# Mutational analysis of a minibinder against a Sphingomonas UspA domain

The target was a UspA domain-containing protein from Sphingomonas.

Target sequence: MYKHLLLASDGTRESLVTLREGALIAKRFEATAHLLIIDPETASTRIAESHCAVERSAHSRELLDLGLSRLRQLGVKSTGELLRGEPVRLISERVGPLGIDLVVLGHRRQSFLDRWWSGANGGYIVDNVACSVLVVRDTISDEEFNCHLAAASAG

Starting binder sequence: MEEKLRKLKEYAGMMNAEELYEAFYLFPEAVYYANDGLDEENYRLMDMFDEAEGNDARRREIFVEAALHNAVFFDSPWDAFEAELRKMLGL

All structures were computer models, and every effect on binding was predicted from them rather than measured.

## L26H/A30H

The first candidate placed histidines in binder helix 2, where L26 lay against target A43 and I47, and A30 against target S44 and I47. It was a much poorer predicted binder, and the starting design remained the parent. No reliable binding pose emerged, perhaps because bulky, polar rings fitted badly beside the nonpolar I47.

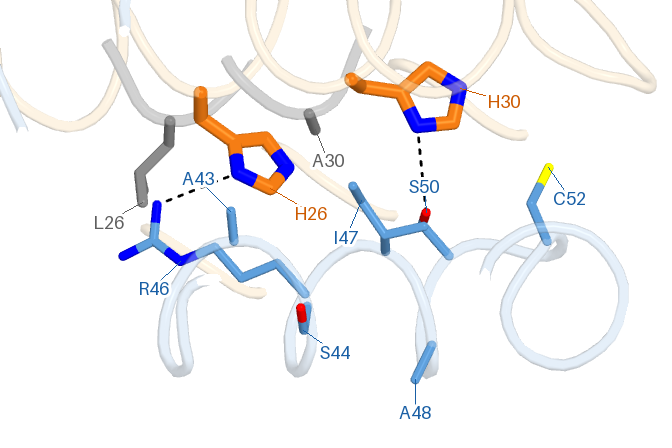
L26H/A30H near target A43, S44, I47 and A48, with old side chains in gray, new ones in orange and target residues in blue. Only one of the repeated predictions is pictured each time, with dashes for its possible hydrogen bonds; the description keeps to bonds found in a majority of the models.

## L26E/D47W

Binder L26 also hydrogen-bonded through its backbone to target S44, whereas binder D47 had no stable partner. L26E/D47W was predicted to weaken binding. The glutamate added hydrogen bonds to S44 but left target A43 and I47, and the tryptophan only grazed target Q110. The polar gains apparently did not repay the lost hydrophobic contact.

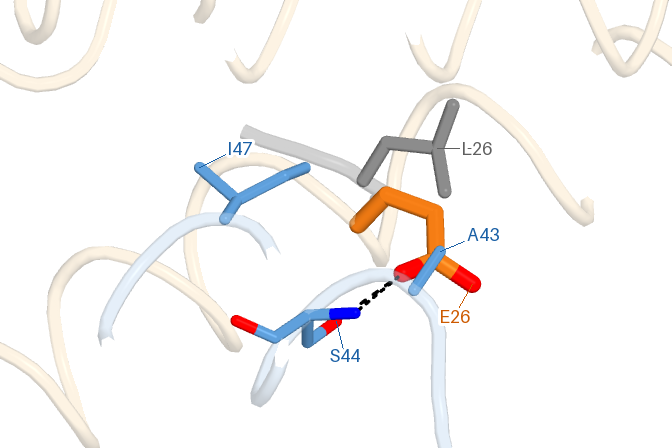
L26E beside target A43, S44 and I47.

## Y21R/P77A

Binder Y21 brushed target R115, and P77, in binder helix 5, rested on target I47. Y21R/P77A gave a much better predicted binder and became the parent. Binder R21 made no lasting contact, and A77 only skimmed target I47, S50 and H51, but binder Y32, D36 and L38 newly engaged target E14. Removing the proline may have let the binder settle differently, although the mutations were not tested separately.

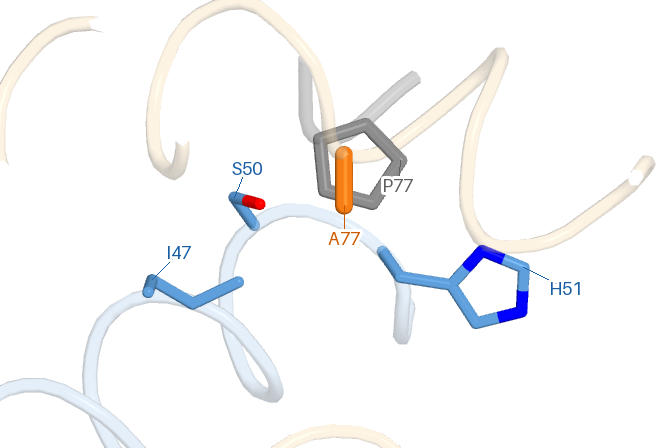
P77A with target I47, S50 and H51.

## Y25N/F73I

In the new parent, Y25 hydrogen-bonded to target S111, and F73, in helix 5, covered target I47, A48 and H51. Predicted binding weakened with Y25N/F73I. The asparagine met target F112 instead, and the isoleucine lost hold of the target, suggesting that the smaller side chains lacked the reach of the rings.

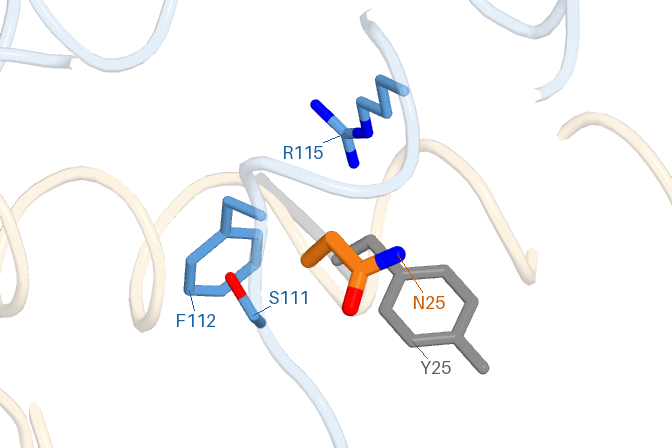
Y25N near target S111, F112 and R115.

## E22I/A30Q/F73L

These mutations replaced binder E22, salt-bridged to target R115, together with A30 and F73, both adjoining target I47. The candidate was a far poorer predicted binder. Binder Q30 kept the alanine's partners, but I22 and L73 were disengaged, and L26 lost its packing. The missing charge pair and reduced hydrophobic contact probably both contributed.

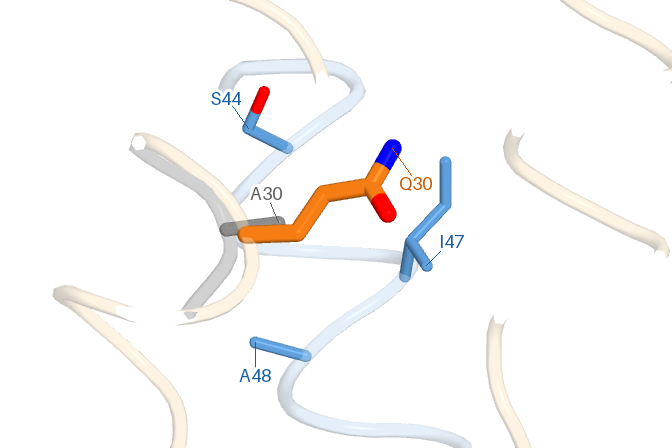
A30Q beside target S44, I47 and A48.

## D47E/F73A

D47, in binder helix 3, made only glancing contact with target R109, while binder F73 lay across target I47, A48 and H51. D47E/F73A was predicted to weaken binding. The glutamate merely brushed target Q110, and the alanine had no stable contact, making loss of the ring the likelier cause.

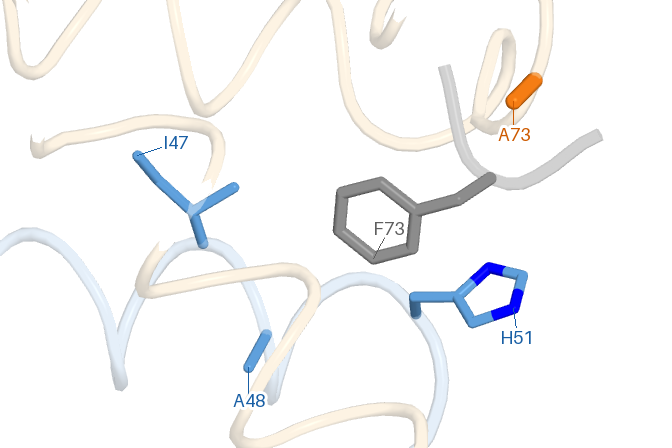
F73A with target I47, A48 and H51.

## D36A/V72G

The binder loop residue D36 touched target T12, formed a salt bridge with R13, and hydrogen-bonded to H59 and the backbone of R13 and E14. Binder V72 grazed target H51. D36A/V72G yielded a poorer predicted binder. The glycine still grazed H51, but the alanine retained only a faint contact with E14, pointing to the lost polar network.

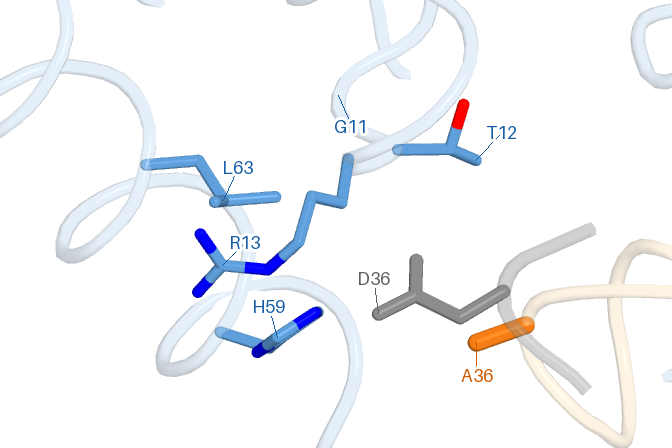
D36A near target T12, R13 and H59.

## Y32E/L38N/V72T

Y32, in binder helix 2, hydrogen-bonded to target D10, T12 and R108 and lay against E14 and F112. Binder L38 also met E14 and F112, and binder V72 skimmed target H51. Mutating all three was predicted to weaken binding greatly. The pose shifted, with the glutamate pairing with R108 and the other new residues disengaged. A salt bridge seemingly could not replace the nonpolar contacts around F112.

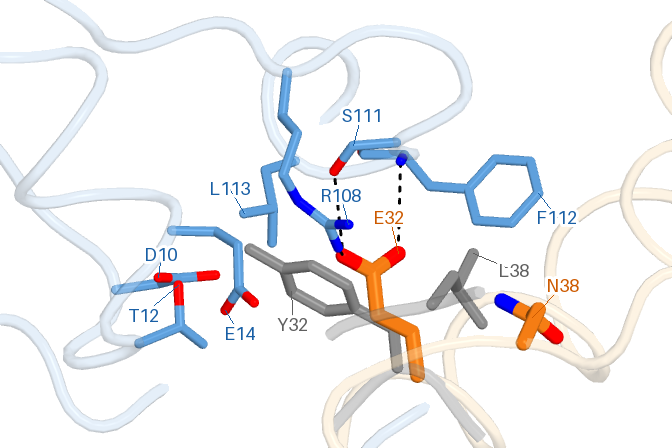
Y32E/L38N among target D10, T12, E14, R108 and F112.

## E22R/Y32W

This candidate reversed the charge of binder E22, the partner of target R115, and enlarged binder Y32, which hydrogen-bonded to target D10, T12 and R108. It was a poorer predicted binder. The arginine found no partner, and the tryptophan touched target T12 and F112 without those hydrogen bonds. Aromatic bulk alone may therefore be insufficient at position 32.

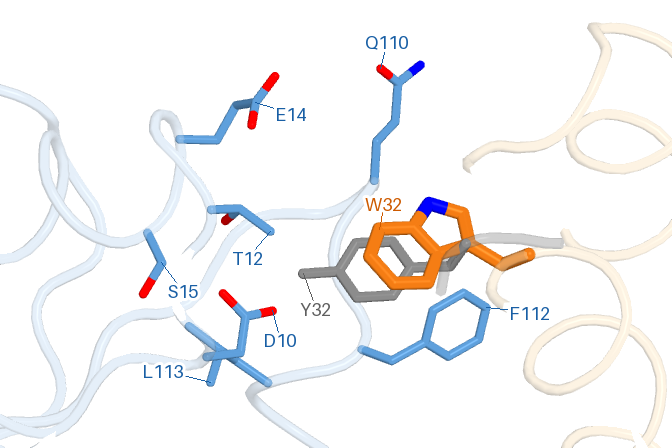
Y32W beside target D10, T12, E14 and F112.

## L26V/V72A/E84Y

Binder L26 and E84 both contacted target A43 and I47, with E84 also salt-bridged to target R46, while binder V72 brushed target H51. Predicted binding was much weaker after L26V/V72A/E84Y. The valine kept only a backbone hydrogen bond to target S44, the tyrosine only A43, and the alanine no contact. Uncovering I47 and losing the salt bridge plausibly explained the decline.

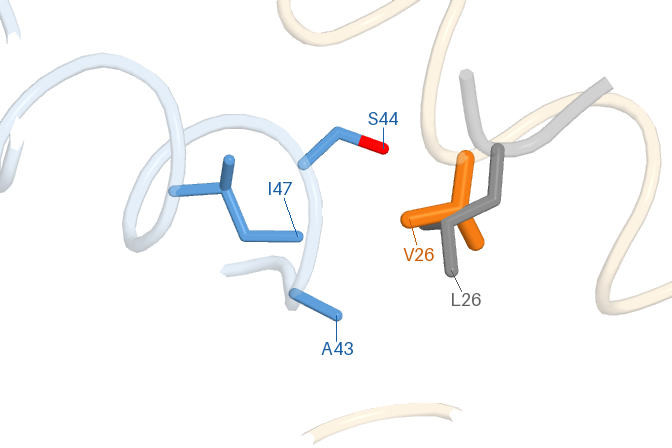
L26V with target A43, S44 and I47.

## F73L/A77M

Binder F73 spanned target I47, A48 and H51, a surface that binder A77 scarcely reached. F73L/A77M made a poorer predicted binder. The methionine settled against I47 and H51 as the leucine lost contact, so filling the site from position 77 apparently did not substitute for the ring.

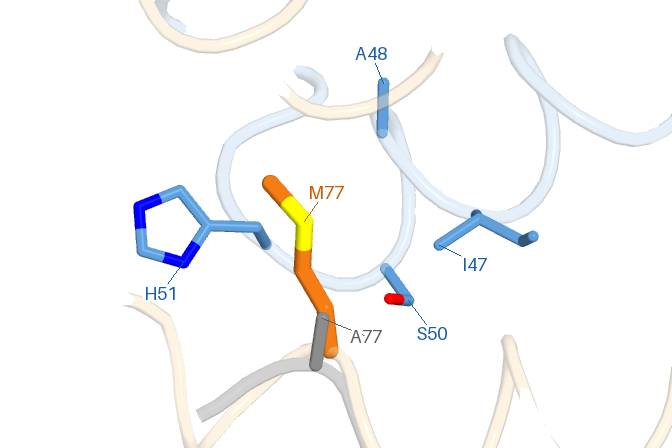
A77M near target I47, A48, S50 and H51.

## E29Q/F73M

E29, in binder helix 2, hydrogen-bonded to target S44, touched F112 and paired with R115, while binder F73 covered target I47, A48 and H51. E29Q/F73M was predicted to weaken binding. The glutamine stayed against S44 and F112 without the hydrogen bond or salt bridge, and the methionine was disengaged. Either loss could have been responsible.

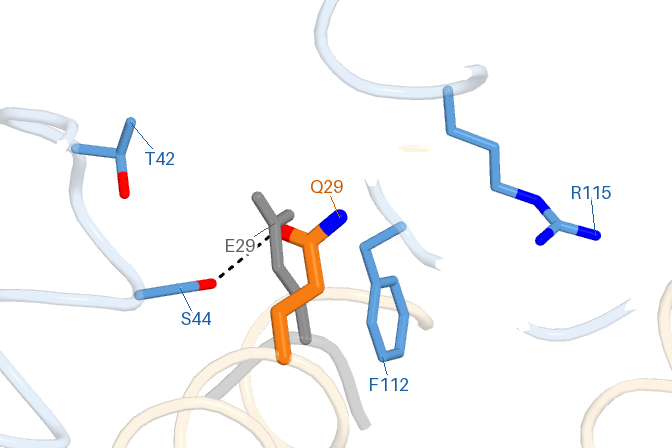
E29Q beside target S44, F112 and R115.

## K9R/P28M

Neither K9, in binder helix 1, nor P28, in helix 2, contacted the target consistently. K9R/P28M was predicted to strengthen binding and was carried into the parent. The arginine stayed off the interface, and the methionine just reached target F112, so the direct contacts explained little. Removing a helical proline may have helped, as may the loss of a like-charge approach between binder K87 and target R46.

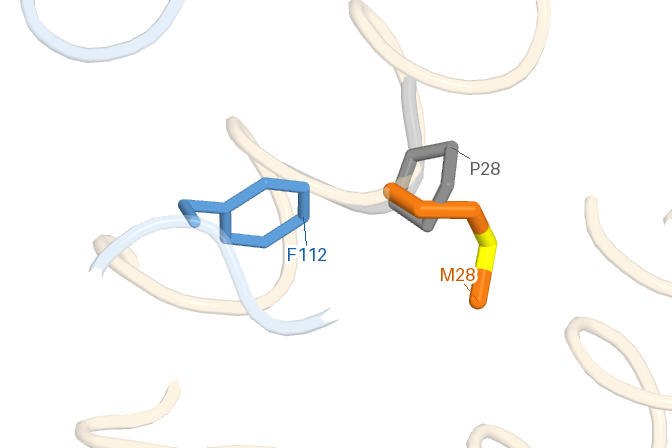
P28M with target F112.

## Y33M/F73Y

Y33, in binder helix 2, nestled among target D10, T12, P40, T45 and R56, and binder F73 now rested on target A48 and H51. Y33M/F73Y produced a much poorer predicted binder. The methionine touched only T12 and made a backbone hydrogen bond to R56, while the tyrosine kept H51 but exchanged A48 for a hydrogen bond to the backbone of target I47. Reduced packing was the probable cost.

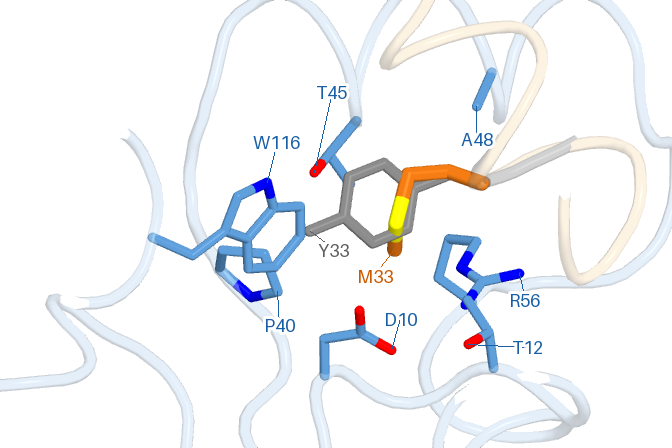
Y33M among target D10, T12, P40, T45 and R56.

## M46W/F63L/A80V

M46, in binder helix 3, touched target Q110, binder F63 lay off the interface in helix 4, and binder A80 met target I47. M46W/F63L/A80V was a better predicted binder and became the parent. The tryptophan lay against target R109 and F112, the valine reached target S50 as well as I47, and the leucine made no contact. An indole suits both arginine and aromatic neighbors, but the added bulk at position 80 may also have contributed.

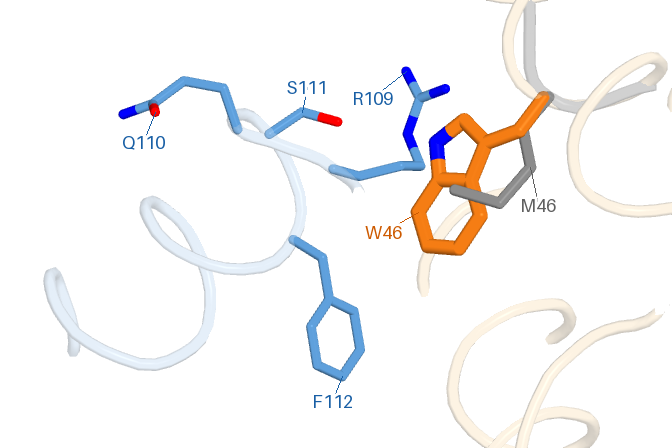
M46W near target R109, Q110, S111 and F112.

## L26F/A34L/D36S

Binder L26 contacted target A43, S44 and I47, binder A34 faced target A48, and binder D36 held its network around target R13. L26F/A34L/D36S was predicted to weaken binding sharply. The phenylalanine lost I47, the leucine met target H51 instead of A48, and the serine preserved most of the network except the salt bridge. Poor fit of the larger residues and loss of charge were both plausible causes.

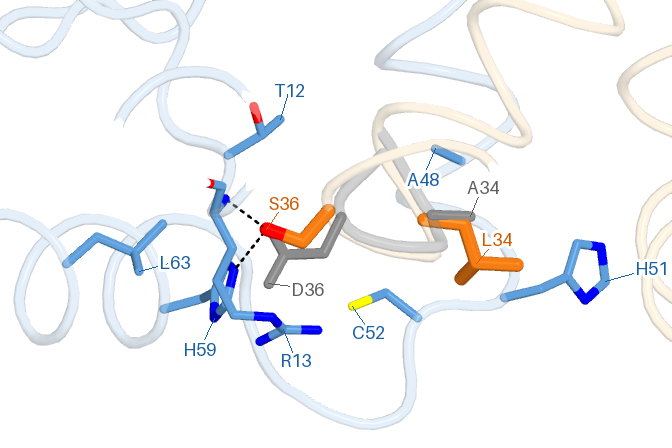
A34L/D36S with target T12, R13, A48, H51 and H59.

## D36E/W46D/V72M

Binder D36 paired with target R13, binder W46 adjoined target R109 and F112, and binder V72 grazed target H51. The candidate carrying D36E/W46D/V72M was a poorer predicted binder. Despite its charge, the glutamate lost the salt bridge, along with contact with target T12. The aspartate traded the indole's packing for a hydrogen bond to target S111, and the methionine changed little. Length at position 36 and bulk at 46 may both have mattered.

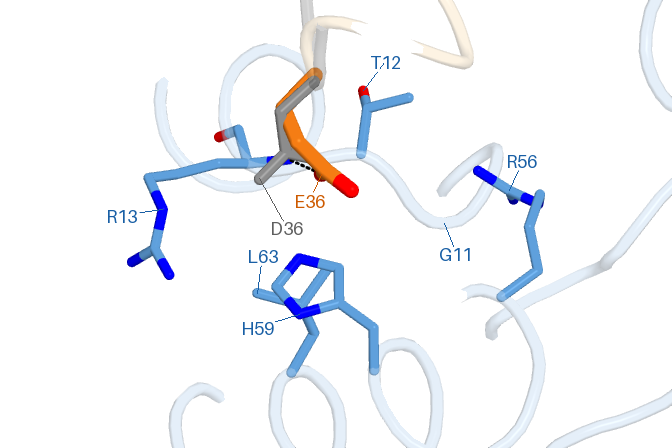
D36E beside target T12, R13 and H59.

## E29T/F73H

Binder E29 engaged target S44, F112 and R115, and binder F73 covered target I47, A48 and H51. With E29T/F73H, predicted binding weakened greatly. The threonine touched S44 and F112 without the hydrogen bond or salt bridge, and the histidine retained only H51. This suggested a preference for an acid at position 29 and a nonpolar ring at 73.

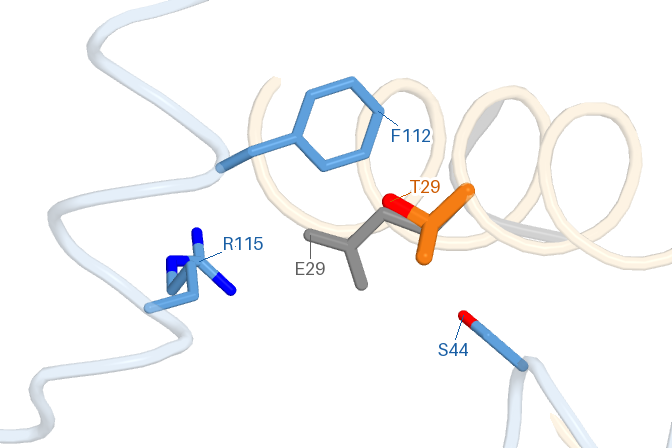
E29T near target S44, F112 and R115.

## K9R/Y21R/P28M/M46W/F63L/P77A/A80V

The best design combined Y21R/P77A, K9R/P28M and M46W/F63L/A80V, and was a far better predicted binder than the starting design.

Final binder sequence: MEEKLRKLREYAGMMNAEELREAFYLFMEAVYYANDGLDEENYRLWDMFDEAEGNDARRREILVEAALHNAVFFDSAWDVFEAELRKMLGL

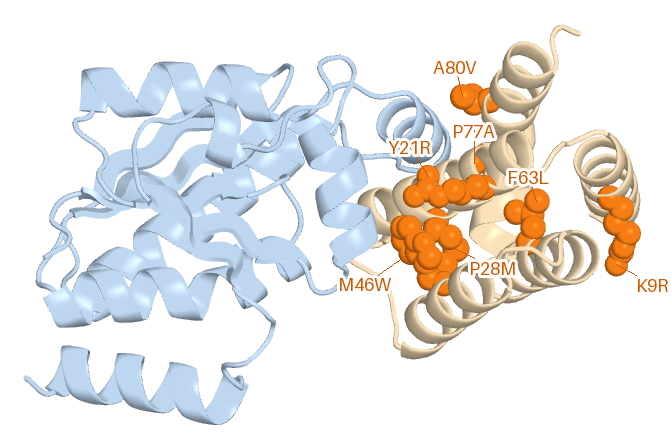
The final complex, with the target in pale blue, the binder in pale orange and the side chains that differ from the start as orange spheres.

Because mutations were always combined, the preferences of single positions remained inferences. Along the target helix from A43 to H51, the predictions favored a fitted nonpolar binder surface: leucine at 26, alanines at 30 and 34, phenylalanine at 73 and possibly valine at 80. Around target D10 and T12 they favored tyrosines at binder positions 32 and 33, and against target R109 and F112, a tryptophan at 46. They also favored acids facing the target's arginines, with binder E22 and E29 at R115, binder E84 at R46, and specifically aspartate at binder position 36 for R13.

Candidates that replaced the helical prolines at binder positions 28 and 77 fared better in the predictions. The changes to avoid were those that uncovered target I47, broke the salt bridges to target R13, R46 or R115, or altered the binder's rings at 32, 33 and 73, even when new polar contacts appeared in exchange.